Antibody Fv design against a plasmid stabilization protein

The target is a plasmid stabilization protein from unclassified Ignavibacteria, possibly a single domain of it: MKITILQPAQLEIIEAFEYYEYSTKGLGFQFLNEIDHSINLIKNFSDLWTKLNPKSKIRKCVVKKFPYCIYYSSGTHILTIIAVAHFHREPMYWKERIS

The starting Fv, numbered sequentially along each chain, is: VH: EVQLVESGGGLVQPGGSLRLSCAASGFLHFLMILNWVRQAPGKGLEWVGEIRMKRKEYTTHYAESVKGRFTISRDDSKNSLYLQMNSLKTEDTAVYYCARSFPSYGDQYIPFGGKDPWGQGTTVTVSS VL: DIVMTQTPLSLSVTPGQPASISCKSSQSMVDSEGDSMLNWVLQKPGQSPQRLIYEVNKRASGVPDRFSGSGSGTDFTLKISRVEAEDVGVYYCMQGYPPLTFGQGTKLEIK

Folding the sequences together gives this model.
Amino acid sequence: MKITILQPAQLEIIEAFEYYEYSTKGLGFQFLNEIDHSINLIKNFSDLWTKLNPKSKIRKCVVKKFPYCIYYSSGTHILTIIAVAHFHREPMYWKERIS
Amino acid sequence: EVQLVESGGGLVQPGGSLRLSCAASGFLHFLMILNWVRQAPGKGLEWVGEIRMKRKEYTTHYAESVKGRFTISRDDSKNSLYLQMNSLKTEDTAVYYCARSFPSYGDQYIPFGGKDPWGQGTTVTVSS
Amino acid sequence: DIVMTQTPLSLSVTPGQPASISCKSSQSMVDSEGDSMLNWVLQKPGQSPQRLIYEVNKRASGVPDRFSGSGSGTDFTLKISRVEAEDVGVYYCMQGYPPLTFGQGTKLEIK
């Protein structure tokens, strides 16, 4: 299973890291650890999280300890991380990333 | 655990060129400072150079012994690090390793590197 | 750049006896949180380097508890409480702040 993080999602991880690390030294690295943990769970248990709707291939994983969700899709051989979004972002703002 | 795999080594004549690759497993490679480290036969470990992440504009720094001859690059979409070696000298004969170090964040040094397993390295031999 | 200086450069030890290796840095290695990015690496004959100790005193996975690290500021020490035949090799201290720098190495041999 190959894992791909889309560039906009990479930037979202970087921005969140910078926000938390600027707020409190070490907190940004705690955030990265939870992201890494979540991606490993998704890799091993990709079907455990709820689809956005019955016909969507997009699933949402809530990140432990931080108000962020990982939106991802799982193909036969590729796991794609589409977005890493704060809870308060507008729903589906990342839709254009998957056309 | 991240795994680091070096490749591209070989036998080359003085003045020749060679390109090394390093593949990294894991998902957060794009946040890391990436390094090349080498070890000449019977000698200690020597830092060769580094390349910073995209948000630092992929800035590079080199050991004086290789400056102007070696170029480091990276491809974050492939979790890969490269070392282009030109004008090779016999002194460049070594086993080459890649290593990751933690992000440069303002003036702060944040410990994250040093936990990675070392790869097997790739051997470069420069001789007539 | 932070210069790392190891002593001794060579050490010959009777099996079962302790060993101690010193590493000194040219600058204090204490960050604002009191942490130091000082690592120890072992290279056994004919092998790639392997992790031994990270963050001064934390053993890497699979490393026996006879290995311990200590120190602060500019002075760091690796100790082996009872040297075994499998411990032969070259020990390097390494600082993990950019740019990475290494001590000269300490060769450990069995008498």

All structures and binding outcomes described here come from computational prediction, and none has been measured.

The first mutant, heavy-chain Phe27→Leu + Phe30→His + Arg55→Tyr + light-chain Asp31→Gln, is expected to hurt. Neither it nor the starting design can be placed reliably on the target, so no contacts explain the result. The starting design remains the incumbent, the best design so far and the parent of the next mutant.

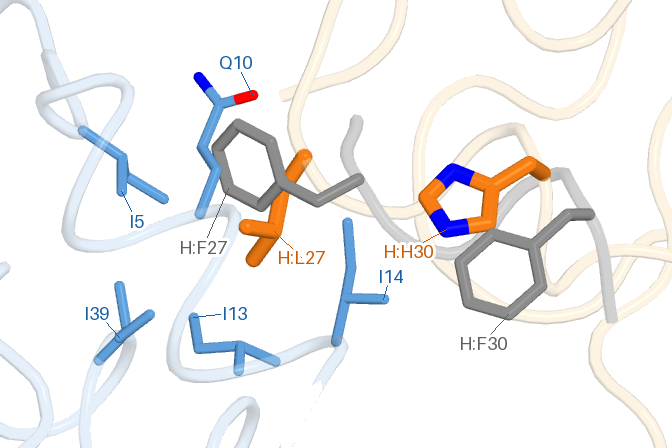
Heavy-chain Phe27→Leu + Phe30→His near target Ile5, Gln10, Ile13, Ile14 and Ile39, with the old binder overlaid on the new pose, old side chains in gray, new ones in orange and target residues in blue. In every panel, a dashed line is a polar contact in that particular model; a bond that most other predictions lack is treated as absent in the text.

Light-chain Glu33→Trp is expected to help, and it is carried forward. The Fv now settles into a defined pose, with this CDR-L1 tryptophan resting against target Tyr22 and Lys25. An indole offers a broad surface to a tyrosine ring and to the aliphatic stem of a lysine, which probably suits this patch better than the charged glutamate does.

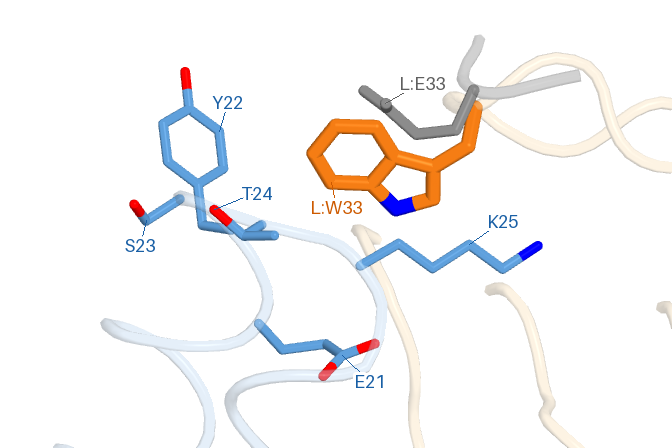
Light-chain Glu33→Trp beside target Glu21 through Lys25, with the old binder overlaid on the new pose.

Heavy-chain Phe30→Ser + light-chain Trp33→Tyr is expected to hurt badly. In the incumbent, Phe30 of CDR-H1 lies against target Ile5, Gln10, Ile13 and Ile14, while the tryptophan covers target Tyr22 and Lys25. The mutant has no dependable placement. Serine seems too small and polar for an isoleucine-rich surface, but its effect cannot be separated from that of the smaller light-chain ring.

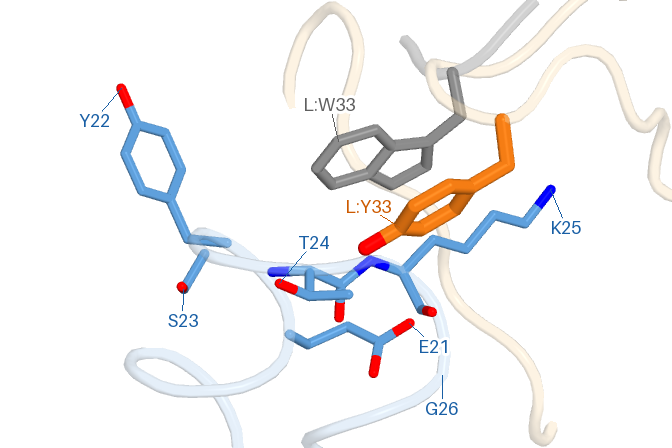
Light-chain Trp33→Tyr near target Glu21 through Gly26, with the mutant superimposed on the incumbent's pose.

The combination heavy-chain Lys54→Thr + Phe102→Ser + Asp107→Ser + light-chain Trp33→Asn is expected to hurt, and its pose is uncertain. It removes the lysine that hydrogen-bonds to target Gln7, the CDR-H3 phenylalanine that meets target Phe29 and Leu32, and the light-chain tryptophan. Heavy-chain Asp107 has no lasting contact to lose. Trading aromatic surface for small polar groups is a plausible cause.

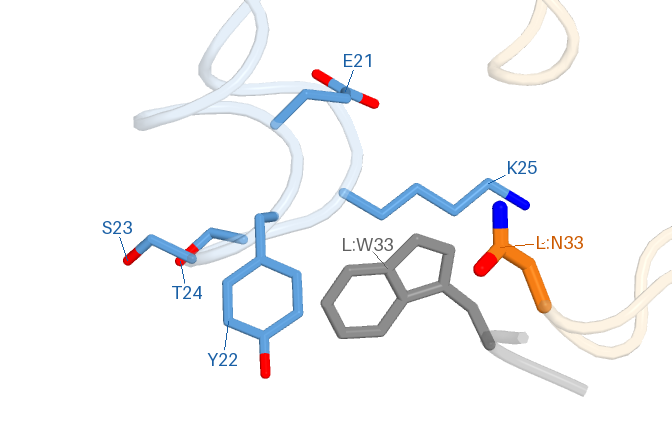
Light-chain Trp33→Asn beside target Glu21 through Lys25.

Heavy-chain Arg55→Lys + Pro103→Ser + light-chain Trp33→Asn + Asn57→Ser is also expected to hurt. Arg55 of CDR-H2 leans on target Ile14 and forms a salt bridge with Glu18, whereas lysine only rests against Glu18. Heavy-chain position 103 loses its glancing contact with target Phe17 and Phe29, light-chain position 33 disengages, and light-chain position 57 stays out of contact. As the pose shifts, heavy-chain Tyr109 gains a hydrogen bond to target Asp36, but heavy-chain Phe27 leaves target Ile3, Ile39 and Asn40. The losses apparently outweigh the gains.

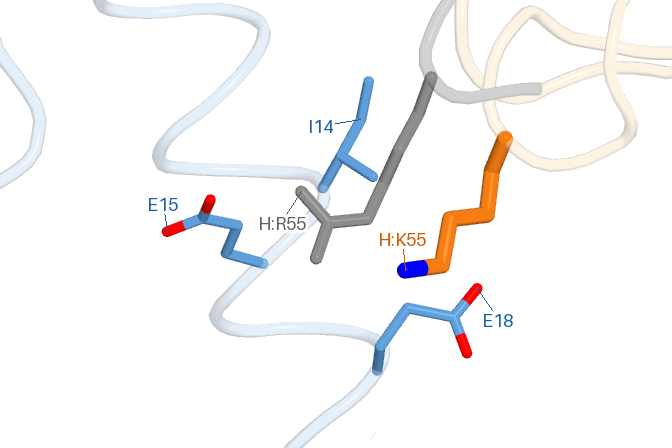
Heavy-chain Arg55→Lys with target Ile14, Glu15 and Glu18.

Heavy-chain Met53→Asn + Gly113→Gln is expected to help, and this mutant becomes the incumbent. Neither old residue engages the target consistently, and the new ones only graze it, at Ile14 and Phe29 respectively. Nearby, heavy-chain Leu31 gains contact with target Phe17, heavy-chain Lys54 with Leu11, and heavy-chain Arg55 with Glu15. Meanwhile heavy-chain Ile110 leaves target Phe29, and light-chain Asp31 loses its salt bridge to target Lys25. The benefit may be indirect, through better seating of the loops, and neither substitution can be credited alone.

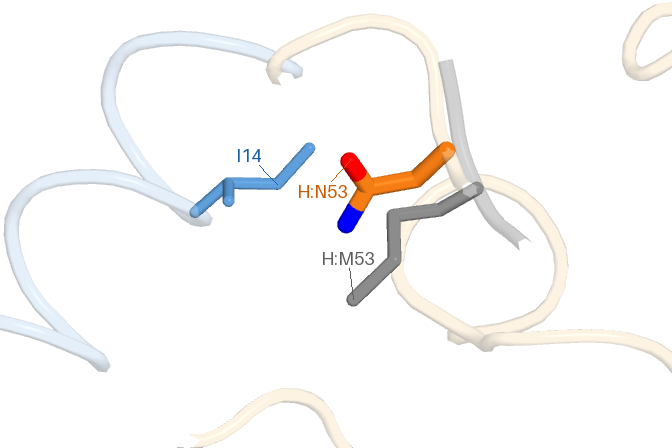
Heavy-chain Met53→Asn next to target Ile14.

With heavy-chain Phe30→His + Arg55→Lys + Phe102→Pro + Tyr105→His, the change is expected to hurt severely, and no reliable pose remains. All the replaced residues touch the target in the incumbent: Phe30 at Gln10, Ile13 and Ile14; Arg55 through salt bridges to Glu15 and Glu18; Phe102 at Phe17, Phe29 and Leu32; and Tyr105 at Glu18 and Tyr22. Hydrophobic and charged contacts probably suffer together.

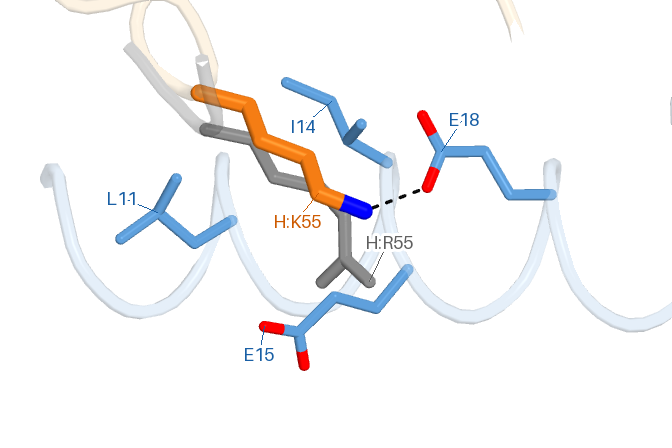
Heavy-chain Arg55→Lys with target Leu11, Ile14, Glu15 and Glu18.

Heavy-chain Phe30→Tyr + Phe102→Leu + Gly106→Tyr + light-chain Trp33→Phe is expected to hurt a great deal, although most of these substitutions look conservative. The mutant cannot be positioned with confidence. Judging from the incumbent, it brings a hydroxyl toward target Ile13 and Ile14, takes a ring away from target Phe17 and Phe29, and adds bulk where glycine just brushes target Tyr22. It also shrinks the tryptophan, here only lightly engaged. Any of these could contribute.

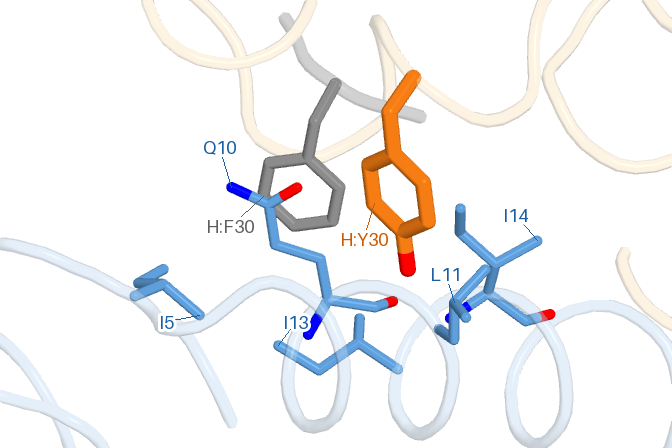
Heavy-chain Phe30→Tyr near target Ile5, Gln10, Leu11, Ile13 and Ile14, with the mutant superimposed on the incumbent's pose.

The pair heavy-chain Phe30→Asn + Asn53→Tyr is expected to hurt badly, again leaving the pose unresolved. A polar amide replaces the ring on target Gln10, Ile13 and Ile14, and a large ring replaces an amide that skims Ile14. Lost hydrophobic cover would fit the other mutants that alter heavy-chain Phe30, though crowding by the tyrosine is also possible.

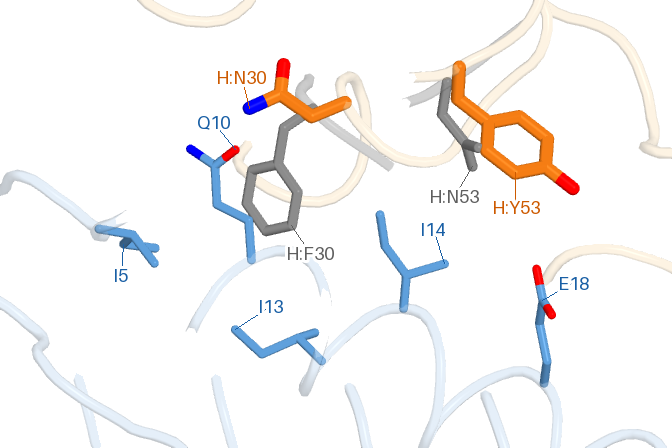
Heavy-chain Phe30→Asn + Asn53→Tyr near target Ile5, Gln10, Ile13, Ile14 and Glu18, with the mutant superimposed on the incumbent's pose.

Heavy-chain Leu31→Pro + Phe102→Gly + Gly106→Pro + light-chain Pro98→Asp is expected to hurt considerably. Heavy-chain Pro31 keeps the leucine's contacts with target Phe17 and Leu32 but misses Ile14. Heavy-chain Gly102 gives up target Phe17, Phe29 and Leu32, and neither heavy-chain Pro106 nor light-chain Asp98 finds a stable partner. The pose moves, and although heavy-chain Met32 and Ile110 reach target Phe29 and Phe17 respectively, they do not seem to replace the lost packing.

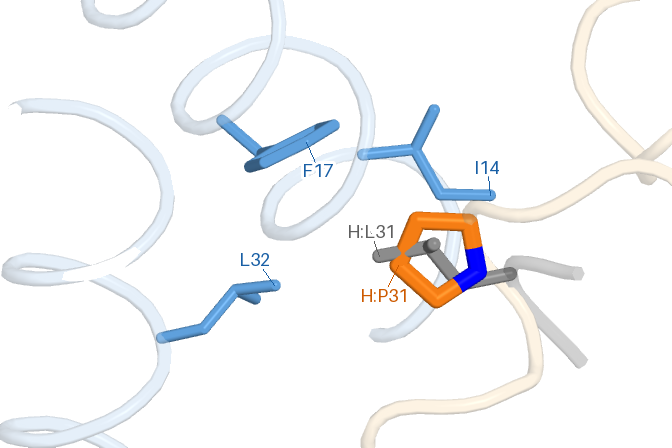
Heavy-chain Leu31→Pro with target Ile14, Phe17 and Leu32.

Heavy-chain His29→Asp + Leu31→Val + Gly106→Pro + Ile110→Ser is expected to help greatly, and all four substitutions enter the incumbent. Position 29 stays clear of the target, while the shorter Val31 keeps target Ile14 and Leu32 and releases Phe17. In a shifted pose, Pro106 and Ser110 of CDR-H3 both lie against target Phe29, where their predecessors have little or no target contact.

Heavy-chain Leu28, Met32 and Asn53 also settle against target Asp36, Phe29 and Ile14 respectively, while the losses include the salt bridge from heavy-chain Arg55 to target Glu15. A closer fit around target Phe29 may explain the gain. No single substitution earns the credit, and the same proline makes no lasting contact in the preceding mutant.

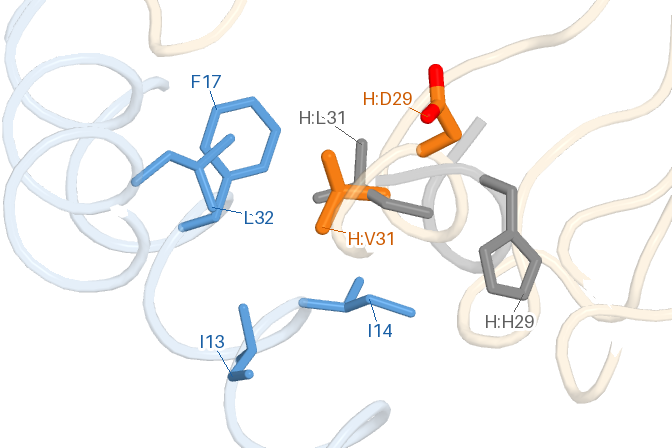
Heavy-chain Leu31→Val + His29→Asp with target Ile13, Ile14, Phe17 and Leu32.

On its own, heavy-chain Tyr105→Ser is expected to hurt. The tyrosine only brushes target Phe29, and serine brushes Lys25 and Phe29, so direct contacts explain little. However, heavy-chain Phe102 loses target Phe17 and heavy-chain Ser104 loses target Lys25. Despite some new contacts elsewhere, this suggests that the ring helps hold CDR-H3 in shape.

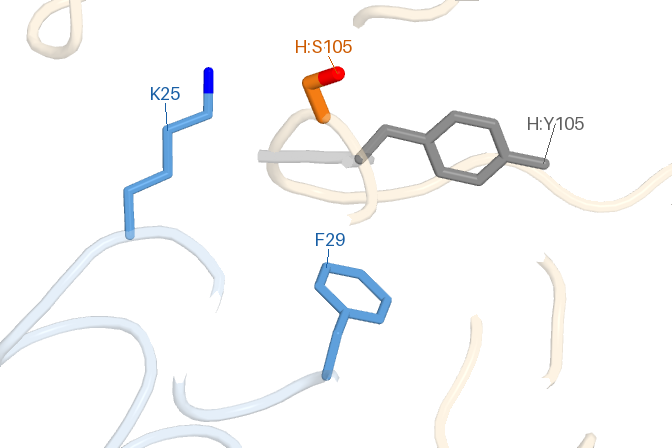
Heavy-chain Tyr105→Ser with target Lys25 and Phe29.

Heavy-chain Val31→Ile + Pro111→Asn is expected to hurt. Isoleucine keeps target Leu32 but, despite being larger, loses Ile14. Pro111 of CDR-H3 sits against the target helix at Leu32, Asn33 and Asp36, and asparagine holds none of these contacts. Target Glu18 also loses its hydrogen bond from heavy-chain Asn53 and its salt bridge from heavy-chain Lys56, so the disturbance appears to reach CDR-H2.

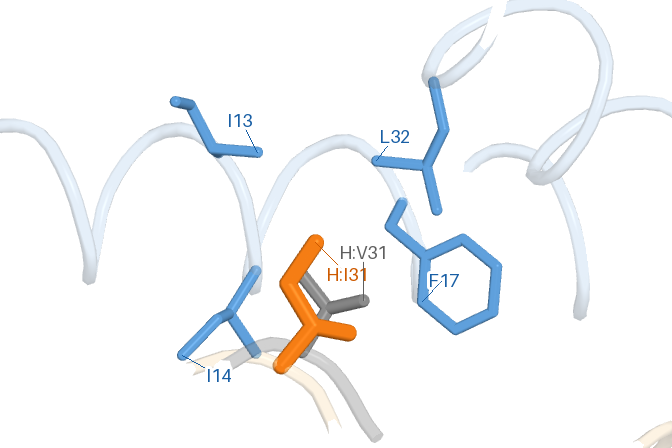
Heavy-chain Val31→Ile with target Ile13, Ile14, Phe17 and Leu32.

Heavy-chain Lys54→Met + Phe102→Ser is expected to make little difference, and the incumbent stays. Where lysine skims target Gln7 and Ile14, methionine lies along Gln7, Gln10, Leu11 and Ile14. Serine retains only a faint touch on target Phe29 in place of the ring's packing with Phe17, Tyr22 and Phe29, and heavy-chain Ser104 loses its hydrogen bond to target Glu21. A gain could be offsetting a loss, or both substitutions could be nearly neutral.

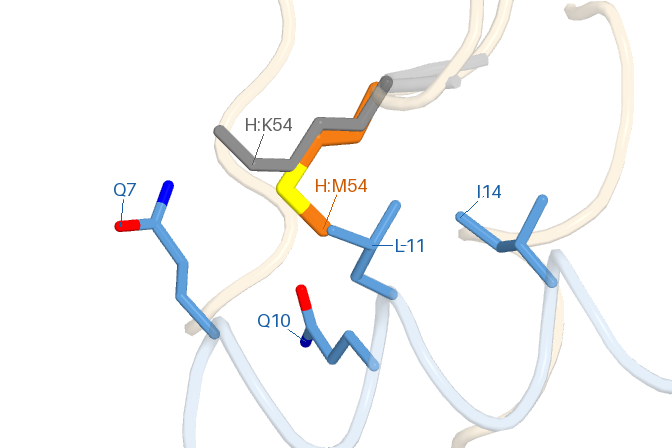
Heavy-chain Lys54→Met with target Gln7, Gln10, Leu11 and Ile14.

The single substitution heavy-chain Pro111→Gly is expected to hurt. Like asparagine, glycine lets go of target Leu32, Asn33 and Asp36. Once again heavy-chain Met32 leaves target Phe29, and heavy-chain Asn53 and Lys56 lose their bonds to target Glu18. This isolates the value of the proline, whose ring probably supplies both a nonpolar surface and a restraint on the loop.

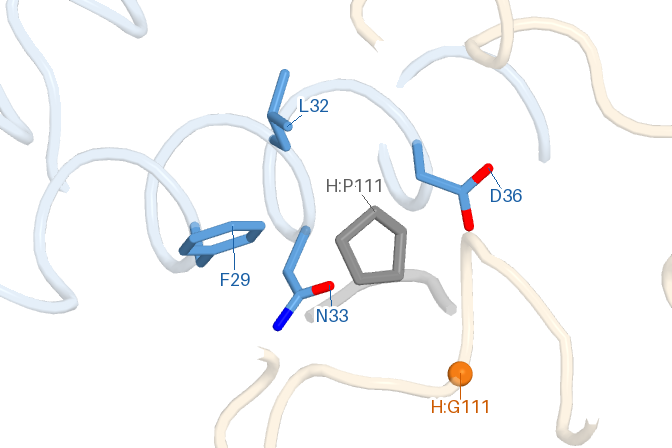
Heavy-chain Pro111→Gly with target Phe29, Leu32, Asn33 and Asp36.

Heavy-chain Lys54→Met alone is expected to leave binding about unchanged, and it is not kept. Methionine again replaces the lysine's light touch with packing along target Gln7, Gln10, Leu11 and Ile14, so added contact need not improve a design. By inference, Phe102→Ser also costs little in this pose, at least alongside the methionine.

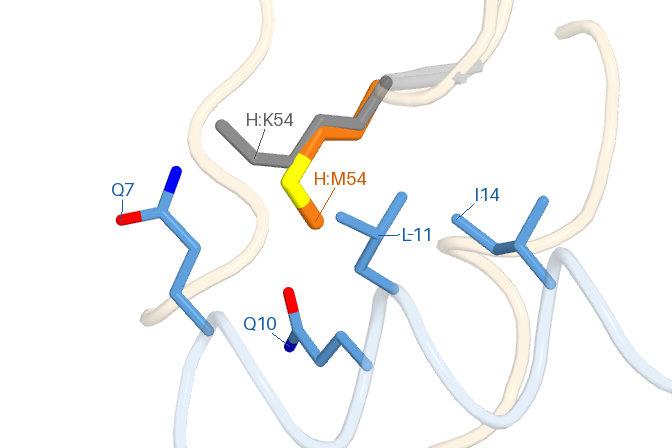
Heavy-chain Lys54→Met beside target Gln7, Gln10, Leu11 and Ile14.

The best design overall carries light-chain Glu33→Trp and heavy-chain His29→Asp + Leu31→Val + Met53→Asn + Gly106→Pro + Ile110→Ser + Gly113→Gln. It has a confidently modelled interface and is predicted to be far better than the start. Its sequence is: VH: EVQLVESGGGLVQPGGSLRLSCAASGFLDFVMILNWVRQAPGKGLEWVGEIRNKRKEYTTHYAESVKGRFTISRDDSKNSLYLQMNSLKTEDTAVYYCARSFPSYPDQYSPFQGKDPWGQGTTVTVSS VL: DIVMTQTPLSLSVTPGQPASISCKSSQSMVDSWGDSMLNWVLQKPGQSPQRLIYEVNKRASGVPDRFSGSGSGTDFTLKISRVEAEDVGVYYCMQGYPPLTFGQGTKLEIK

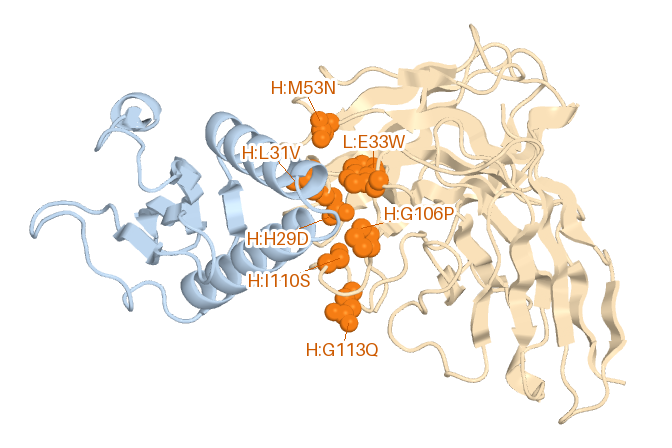
The final complex, with the target in pale blue, the binder in pale orange and side chains that differ from the start as orange spheres.

The predictions favor a binder that covers the hydrophobic face of the target's helices. In CDR-H1, that means heavy-chain Phe27 on target Ile3 and Ile39, Leu28 on Ile35, Phe30 on Ile5, Ile13 and Ile14, and a compact Val31 on Ile14 and Leu32. Heavy-chain Met32, Phe102, Pro106 and Ser110 surround target Phe29, with heavy-chain Pro111 against target Leu32, Asn33 and Asp36. The charged edges take complementary partners: heavy-chain Asn53, Arg55 and Lys56 for target Glu18, heavy-chain Ser104 for target Glu21, and light-chain Asp31, Asp35 and Glu55 for target Lys25.

The clearest preferences, each supported by a single substitution, are for light-chain Trp33 against target Tyr22 and Lys25, a rigid heavy-chain Pro111 and an aromatic heavy-chain Tyr105. The predictions argue against swapping these for small or polar residues. They also discourage replacing heavy-chain Phe30, since every mutant that does so fares worse, though always in company with other substitutions. Heavy-chain positions 54 and 102 look more tolerant in the final pose, and extra nonpolar contact at position 54 brings no predicted benefit.